# Editing a minibinder against Mytilus R-type lectin 1

The surface that this 94-residue minibinder covered on R-type lectin 1 from Mytilus was built mainly of strands and loops. A strand near the end of the target sequence offered backbone groups for hydrogen bonding, while aromatic and aliphatic side chains lay among charged ones nearby. All structures here were modeled, and the effects on binding are computed estimates that have not been tested in the laboratory.

Target sequence, possibly one domain of the protein: MVDVAAGKYFIQNKLNGFRLFYNDDREDLGCFDGEMFEDQLWFISKKSNGYYSIVRDRKHLCYDGCALSMTDVARDNSLWVFEEDGDNKGFVRIINKVYNDNVFYAADEDELNGSGDENDDQVWLLIRKSD

Starting binder: QLFYPDVSEEEAERLAEEGRRYIEEHREEVEEAEREEEEEEEGEAGSAGVLDLDNPVVARFLERYGLSTFFKLLNRGYSIREILAAFRVYERSQ

Folding the sequences together gives this model.
Amino acid sequence: MVDVAAGKYFIQNKLNGFRLFYNDDREDLGCFDGEMFEDQLWFISKKSNGYYSIVRDRKHLCYDGCALSMTDVARDNSLWVFEEDGDNKGFVRIINKVYNDNVFYAADEDELNGSGDENDDQVWLLIRKSD
Amino acid sequence: QLFYPDVSEEEAERLAEEGRRYIEEHREEVEEAEREEEEEEEGEAGSAGVLDLDNPVVARFLERYGLSTFFKLLNRGYSIREILAAFRVYERSQ
Repeated sequence: MVDVAAGKYFIQNKLNGFRLFYNDDREDLGCFDGEMFEDQLWFISKKSNGYYSIVRDRKHLCYDGCALSMTDVARDNSLWVFEEDGDNKGFVRIINKVYNDNVFYAADEDELNGSGDENDDQVWLLIRKSD
Repeated sequence: QLFYPDVSEEEAERLAEEGRRYIEEHREEVEEAEREEEEEEEGEAGSAGVLDLDNPVVARFLERYGLSTFFKLLNRGYSIREILAAFRVYERSQ
């Protein structure tokens, strides 16, 4: 388990370089490979049960076993852990508490989701910006 | 709001190859600089898996070479600590 200090982070995919974003006005959750913008900045914090929330625009990243989405209401399926990848030191997998699925982004398919299978598109760099 | 100038994909690849060569040509100095950094960061466990933009060495690297260059070095298997150590070695030699 990786210990992630509370703060604001960009979350960038190792394989393709895309960064996770959420634009609340468009209700658009996705990944972007261009410039760094504020809709790519996520607040990550550890909860009392030891799991993490990943928040943007007061909404929580959540996963229901079929799709990633954003929710107003924190639930167990909006809780995550970070694990350092054994083969890609300095990168982490983002794992859902309920399903143990890894967040992935497949750039060729423009597909952002969770998977129970381990693949190279599930490895992310956390880029901290404390302010 | 948090913008560092970046470089083209082609330039990032060139700069990353130059960085790889520099690290391997100066391996002993880089390893020594890594040890110095570890001593300064004793008691902080969080540098694995996290690139900290508030670190002034990180900020200087990104301003000069861009995030794409850093990322390509990571993908070649160099650690965050190793890349920053090499950059400090380079800066001292200038």

Binder loop residues 49 to 54 ran along that strand, with backbone hydrogen bonds to target L126 and R128 and a salt bridge from D52 to target R128. On binder helix 3, L67 met target M36 and I127, F71 sat among target Q12, K14, G17, F91 and L125, and L74 rested on target F91 and L125. The binder's N-terminus reached target M36, F37 and E38.

Each variant was made from, and compared with, the best design so far, called the working design. Target residues are identified as such, and all others belong to the binder.

## 1. F3L/F71L

The predicted effect of F3L/F71L was negative, and the starting binder remained the working design. In the N-terminal loop, F3 had touched target M36 and F37, whereas L3 reached target F10, F37, E38, L41 and K129 and formed a backbone hydrogen bond with target M36. On helix 3, however, L71 kept only target Q12, and L74 lost target L125. Losing the broad ring at 71 probably outweighed the N-terminal gains, although the edits were not tested separately.

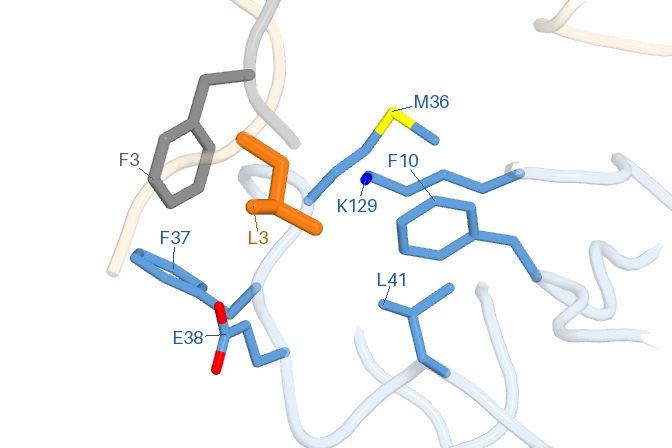
F3L is shown with target F10, M36, F37, E38, L41 and K129, with the old side chain gray, the new one orange and target residues blue. These views use one predicted model apiece and draw its polar contacts as dashes; only those that persist from model to model count as bonds in the text.

## 2. G49F/L51I/N75Q

With G49F/L51I/N75Q, computed binding went up sharply, and all three edits entered the working design. G49 had offered only a backbone hydrogen bond to target L126. F49 gave up that bond but laid its ring against target V2, E84, G90 and V92. I51 preserved the leucine's backbone bonds and its contacts with target L125 and I127, while Q75 on helix 3 kept only the bond to the backbone of target K14, losing the asparagine's other contacts with that residue. The nonpolar surface newly covered by F49 was the likeliest source of the gain, though the result belonged to the trio.

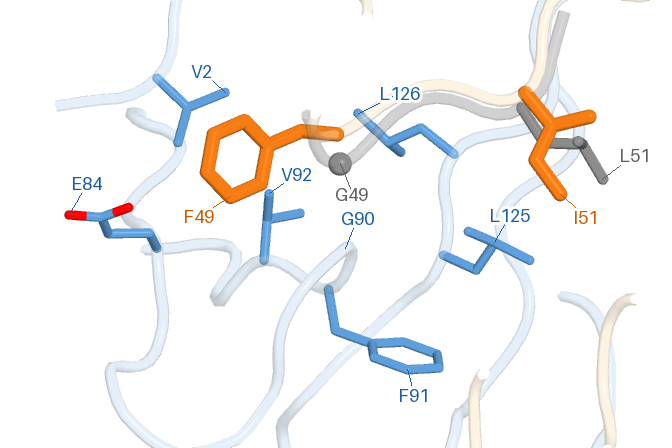
G49F and L51I are shown with target V2, E84, G90, V92, L125 and L126.

## 3. F3L/I51Y

F3L/I51Y was predicted to impair binding severely and was dropped. F3 had lain against target F10 and M36, and I51 against target L125 and I127. The variant could not be placed reliably on the target, so its contacts could not be compared. Tyrosine may have been too bulky for a position held close to the target strand by backbone bonds.

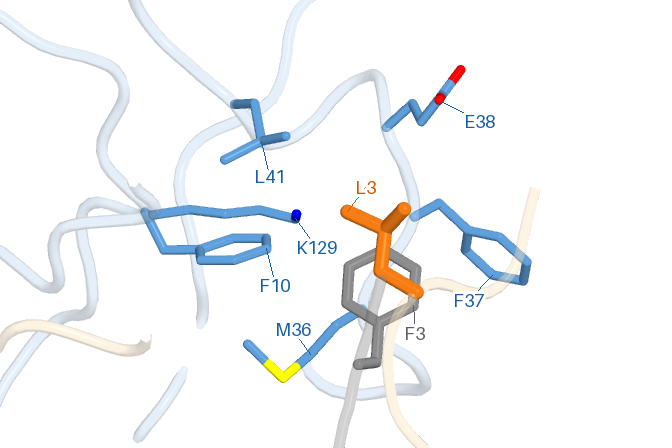
F3L appears beside target F10, M36, F37 and E38.

## 4. V50Y/D54M/F71A

Computed binding went down with V50Y/D54M/F71A, leaving the working design unchanged. Both loop edits extended the interface: Y50 added target A5 and R128 to the valine's contacts with target Y9 and L126, and M54 reached target D131 as well as S130. In contrast, A71 only grazed target Q12, and F49 lost target G90 and V92. The added loop contacts apparently could not repay the reduced packing at 49 and 71.

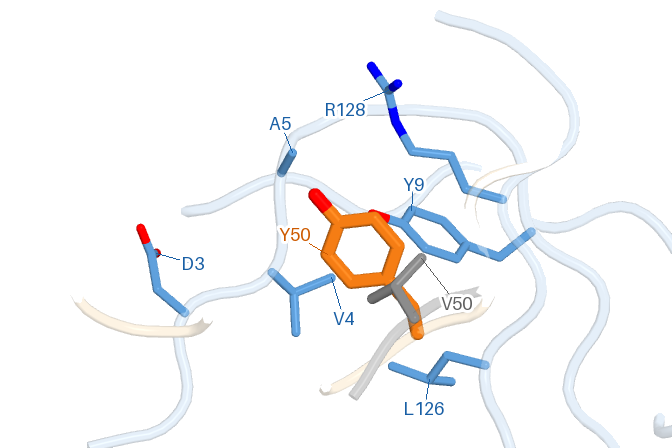
V50Y is drawn with target A5, Y9, L126 and R128.

## 5. D52Y/D54L/F71V

D52Y/D54L/F71V was predicted to be very harmful and was set aside. Y52 still lay against target R128 but lacked the charge for a salt bridge. L54 added contact with target K129. The short V71 scarcely reached target Q12, F91 and L125, and L67 lost target M36. An underfilled site at 71 and the missing charge pair could both have contributed.

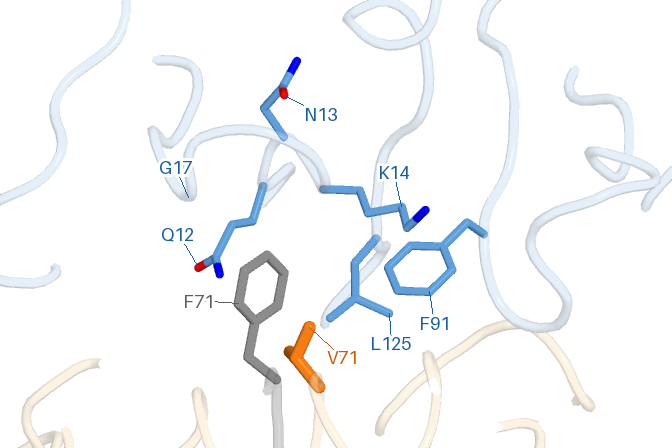
F71V is shown among target Q12, K14, G17, F91 and L125.

## 6. L2Y/L53I/L74I

L2Y/L53I/L74I had a negative predicted effect and was not kept. Y2 found target E35 and F37, where L2 had made no lasting contact. I53 retained its backbone bond but traded packing against target I127 and R128 for target F10, and I74 lost target L125. F49 also lost three of its partners. Isoleucine branches closer to the backbone than leucine, so the change in shape may have disturbed the fit despite the equal size.

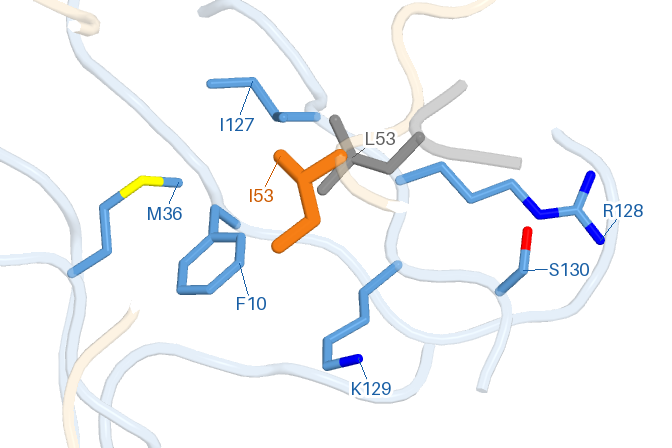
L53I appears with target F10, I127, R128 and K129.

## 7. G46H/V50W/I51W

Computed binding went down steeply with G46H/V50W/I51W, which was discarded. G46 had brushed target D3, and H46 found no stable partner. W50 spread onto target V4, A5 and R128, but W51 lost target L125 while keeping its backbone bonds. L74 lost target L125 too. As in variant 3, a large aromatic at 51 accompanied a large setback, suggesting that this site suited a compact side chain.

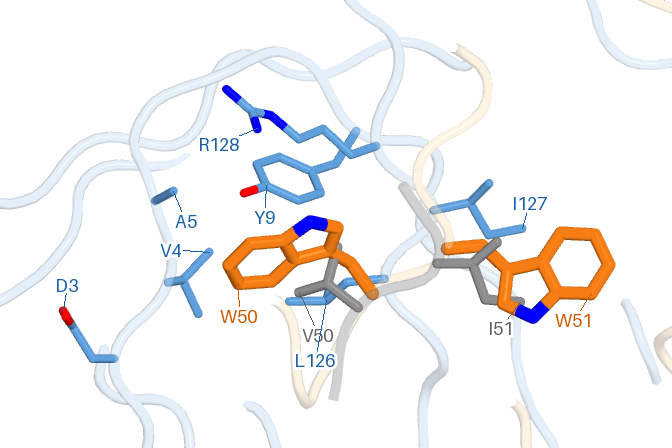
V50W and I51W are drawn with target V4, A5, Y9, L126, I127 and R128.

## 8. A48D/F71I/E82P

The predicted effect of A48D/F71I/E82P was strongly negative, and the working design stood. Loop residue 48 only skimmed target G90 in either form, and position 82 had no persistent contact before or after. I71 retained just target L125 from the phenylalanine's site. That loss was one plausible cause. Proline, which lacks a backbone amide hydrogen, might also have unsettled helix 4.

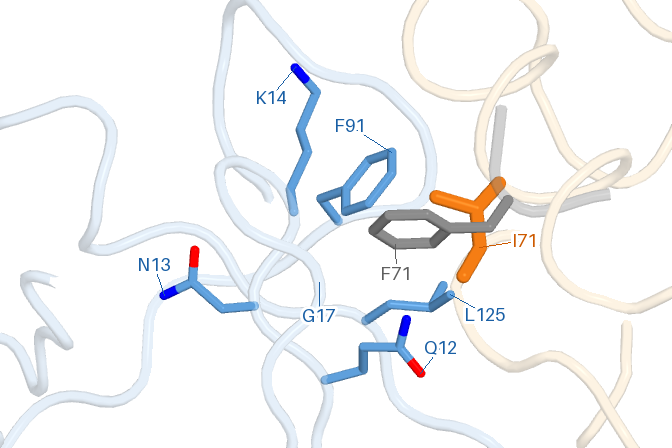
F71I is shown with target Q12, K14, G17, F91 and L125.

## 9. V50I/D52P/L74F

V50I/D52P/L74F was predicted to impair binding greatly and was rejected. I50 exchanged target L126 for R128, and F74 added target G90 to the leucine's contacts. P52 lost the salt bridge and nearly all contact with target R128. Proline may have strained the loop between I51 and L53, both bonded to the target backbone, although crowding by F74 was also possible.

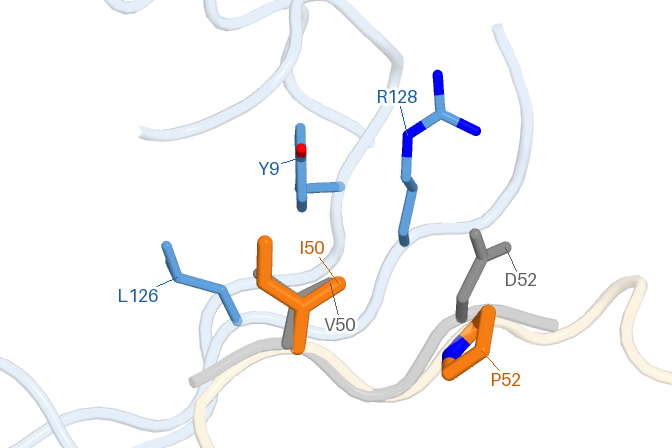
V50I and D52P appear beside target Y9, L126 and R128.

## 10. F3Y/I83T

F3Y/I83T was predicted to improve binding, and both edits were carried forward. F3 had touched target F10 and M36, yet Y3 held no lasting contact. Its neighbors engaged instead, Q1 with target E35 and F37, and L2 with target F10. Position 83 on helix 4 had no regular target partner in either form. The more polar tyrosine may have favored a better arrangement of the N-terminus, but an indirect effect of T83 could not be excluded.

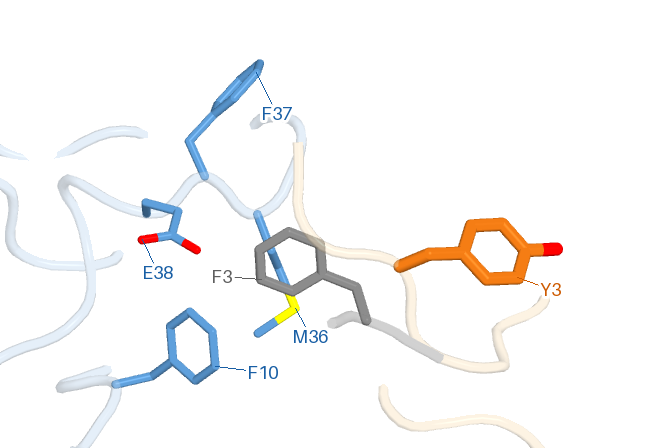
F3Y is drawn with target F10, M36, F37 and E38.

## 11. R20E/V57L/S79G

R20E/V57L/S79G had a positive predicted effect and became the working design. Positions 20 and 57, on helices 1 and 2, made no sustained target contact, and loop residue 79 only grazed target K89 before and after. Nearby on helix 4, however, I80 now met target G90 and E82 formed a salt bridge with target K89, while D52 lost its bridge to target R128. Glycine's backbone freedom may have let helix 4 settle against the target, although that edit was not isolated.

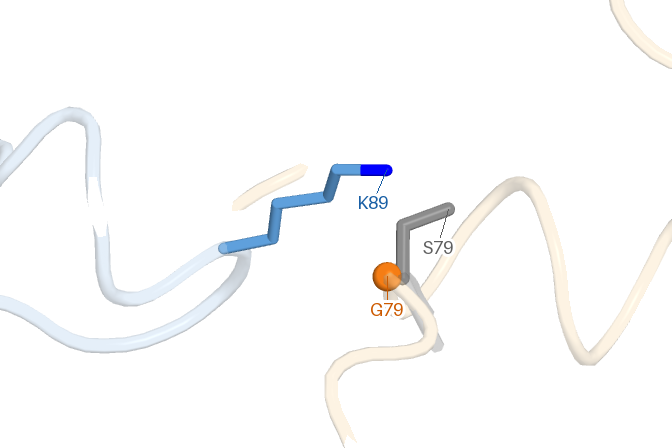
S79G is shown beside target K89.

## 12. L53K/G79Q/I80V

With L53K/G79Q/I80V, computed binding went down markedly, so none of the edits was retained. L53 had nestled against target I127, R128 and K129. K53 lost the backbone bond to target R128 and only brushed target R128 and S130. Q79 made fuller contact with target K89, but E82 lost its salt bridge there and V80 left target G90. The D52 bridge returned without rescuing the variant. Lysine was probably ill suited to a partly nonpolar site flanked by positive charges.

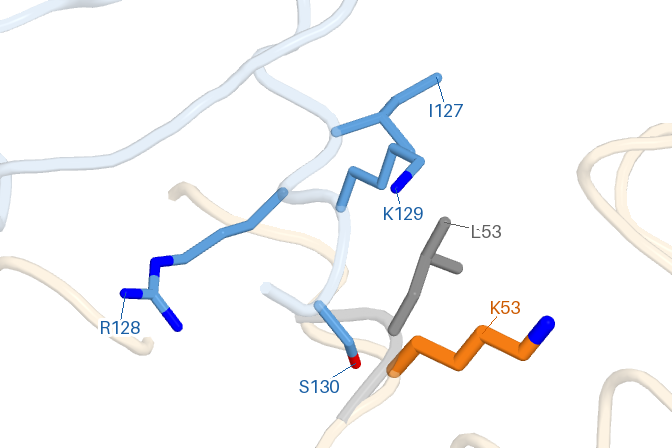
L53K appears with target I127, R128, K129 and S130.

## 13. Y4W/L67V/F71Y

Y4W/L67V/F71Y was predicted to be highly harmful and was dropped. W4 lost the tyrosine's contacts with target F10 and M36, and the shorter V67 no longer held target M36 and I127. Y71 gained hydrogen bonds to the backbone of target N13, K14 and G17 but left target Q12, F91 and L125. The new polar bonds seemed a poor exchange for packing lost at three sites.

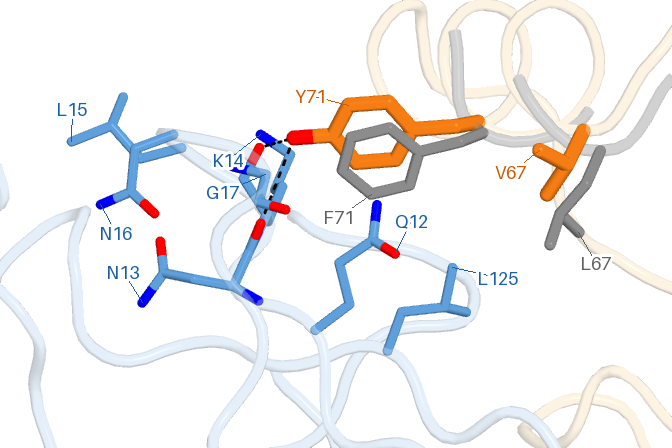
F71Y and L67V are shown with target Q12, N13, K14, G17 and L125.

## 14. L2Y/V50N

L2Y/V50N was predicted to be harmless but no better, so the working design stayed as it was. By this stage L2 lay against target F10, M36, F37 and L41, with a backbone bond to target M36. Y2 preserved most of this, exchanging target L41 for E38 and K129. N50 touched target Y9 and L126 just as valine had. Both positions appeared to tolerate these edits, unless opposing effects canceled.

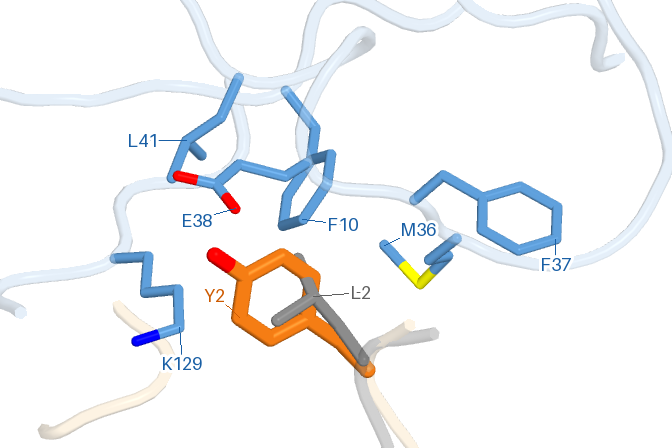
L2Y is drawn among target F10, M36, F37, E38, L41 and K129.

## 15. L2D/D54N/L74T

L2D/D54N/L74T had a strongly negative predicted effect and was not adopted. D2 lost the leucine's contacts and brought a negative charge close to target E38, while Y4 came away from target F10 and M36. N54 replaced packing against target S130 with a bond to the backbone of target K129, and the smaller, polar T74 lost target L125. Charge repulsion and uncovered hydrophobic surface offered a likely explanation.

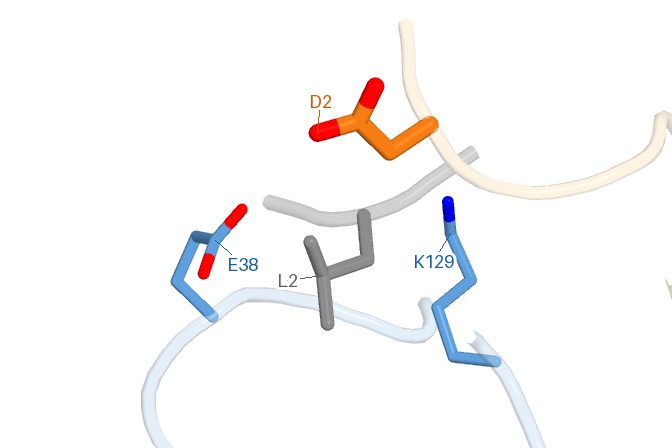
L2D is shown with target E38 and K129, with the old binder laid onto the new pose.

## 16. L2N/F71M/L74V

Computed binding went far down with L2N/F71M/L74V, and the variant was discarded. N2 formed a hydrogen bond to target E35 in place of the leucine's contacts. M71 kept only target Q12 and K14, and V74 traded target L125 for K14. Because neutral asparagine also left the patch around target F10, position 2 appeared to need nonpolar bulk as well as freedom from charge repulsion. The helix 3 edits probably added to the cost.

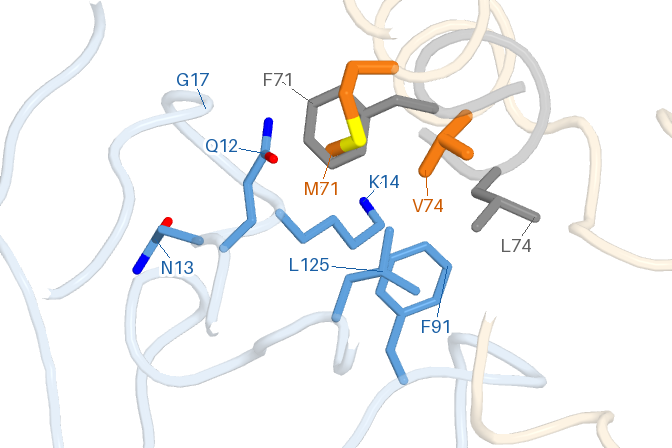
F71M and L74V appear with target Q12, K14, G17, F91 and L125.

## 17. L2I/F49L

L2I/F49L was predicted to impair binding and was set aside. I2 kept all the leucine's partners and added target E38, while L49 touched the same target residues as F49. Contacts at the edited positions therefore did not explain the result. Leucine may have covered its site less fully than the ring, or the move of Y4 from target F10 and M36 to K129 may have mattered.

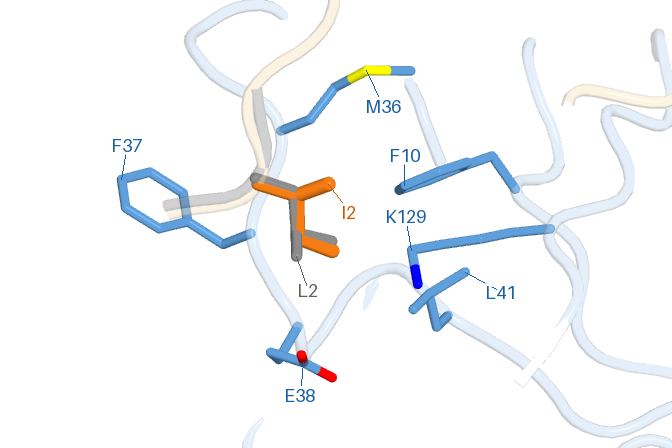
L2I is drawn with target F10, M36, F37, E38 and L41.

## 18. F49T/F71N

The predicted effect of F49T/F71N was large and negative, and neither edit was kept. T49 retained only target G90, and N71 replaced the ring's packing with a hydrogen bond to target Q12. The binder shifted on the target, and L2 lost both target F37 and its backbone bond to target M36. Small polar side chains apparently could not stand in for the two rings.

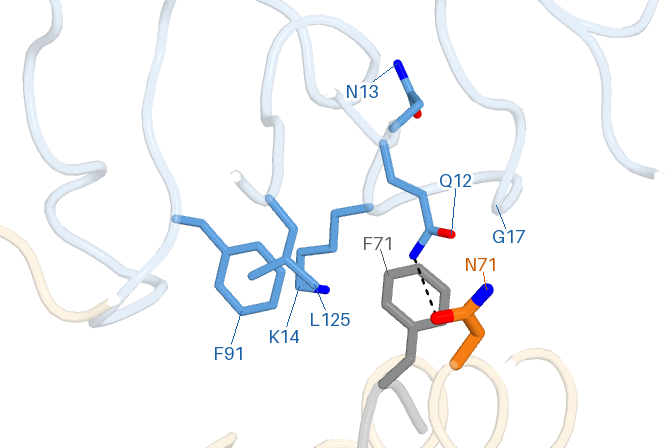
F71N is shown among target Q12, K14, G17, F91 and L125.

## The final design and what the target favors

The best design overall was variant 11, predicted to bind far better than the start. It carried F3Y/R20E/G49F/L51I/V57L/N75Q/S79G/I83T.

Final binder: QLYYPDVSEEEAERLAEEGERYIEEHREEVEEAEREEEEEEEGEAGSAFVIDLDNPLVARFLERYGLSTFFKLLQRGYGIRETLAAFRVYERSQ

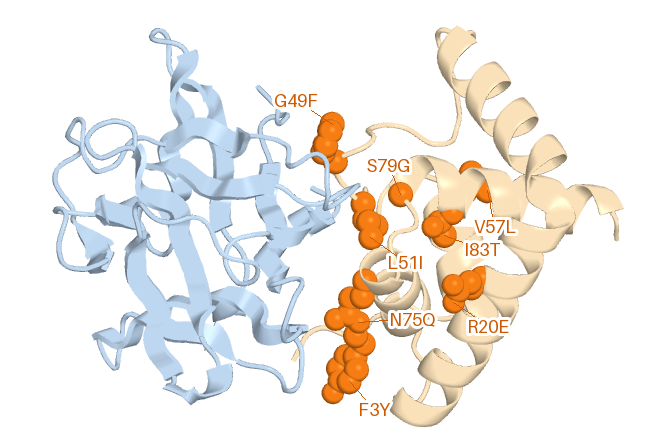
The whole final complex is shown with the target pale blue, the binder pale orange and the side chains that differ from the start as orange spheres.

Because every variant combined edits, the preferences at single positions remained inferences. The predictions favored a loop bonded to the backbone of target L126 and R128, with phenylalanine at 49 covering target V2, E84, G90 and V92, a compact aliphatic residue at 51, and leucine at 53. Position 50 appeared to accept asparagine as well as valine. Large aromatics at 51, proline at 52 and lysine at 53 all accompanied large predicted losses.

On helix 3, the predictions favored leucines at 67 and 74 and phenylalanine at 71, spanning target Q12, K14, G17, F91 and L125. Every variant that replaced this ring fared worse, even when it gained hydrogen bonds. Q75 bonded to the backbone of target K14, and glycine at 79 accompanied contacts from I80 to target G90 and from the acidic E82 to target K89.

At the N-terminus, the predictions favored leucine or tyrosine at 2, supported by Q1 and Y4, over the patch formed by target F10, M36 and F37. They disfavored small polar residues at 2, including an acid placed near target E38. Across the interface, they favored keeping these hydrophobic sites filled over adding contacts at their expense.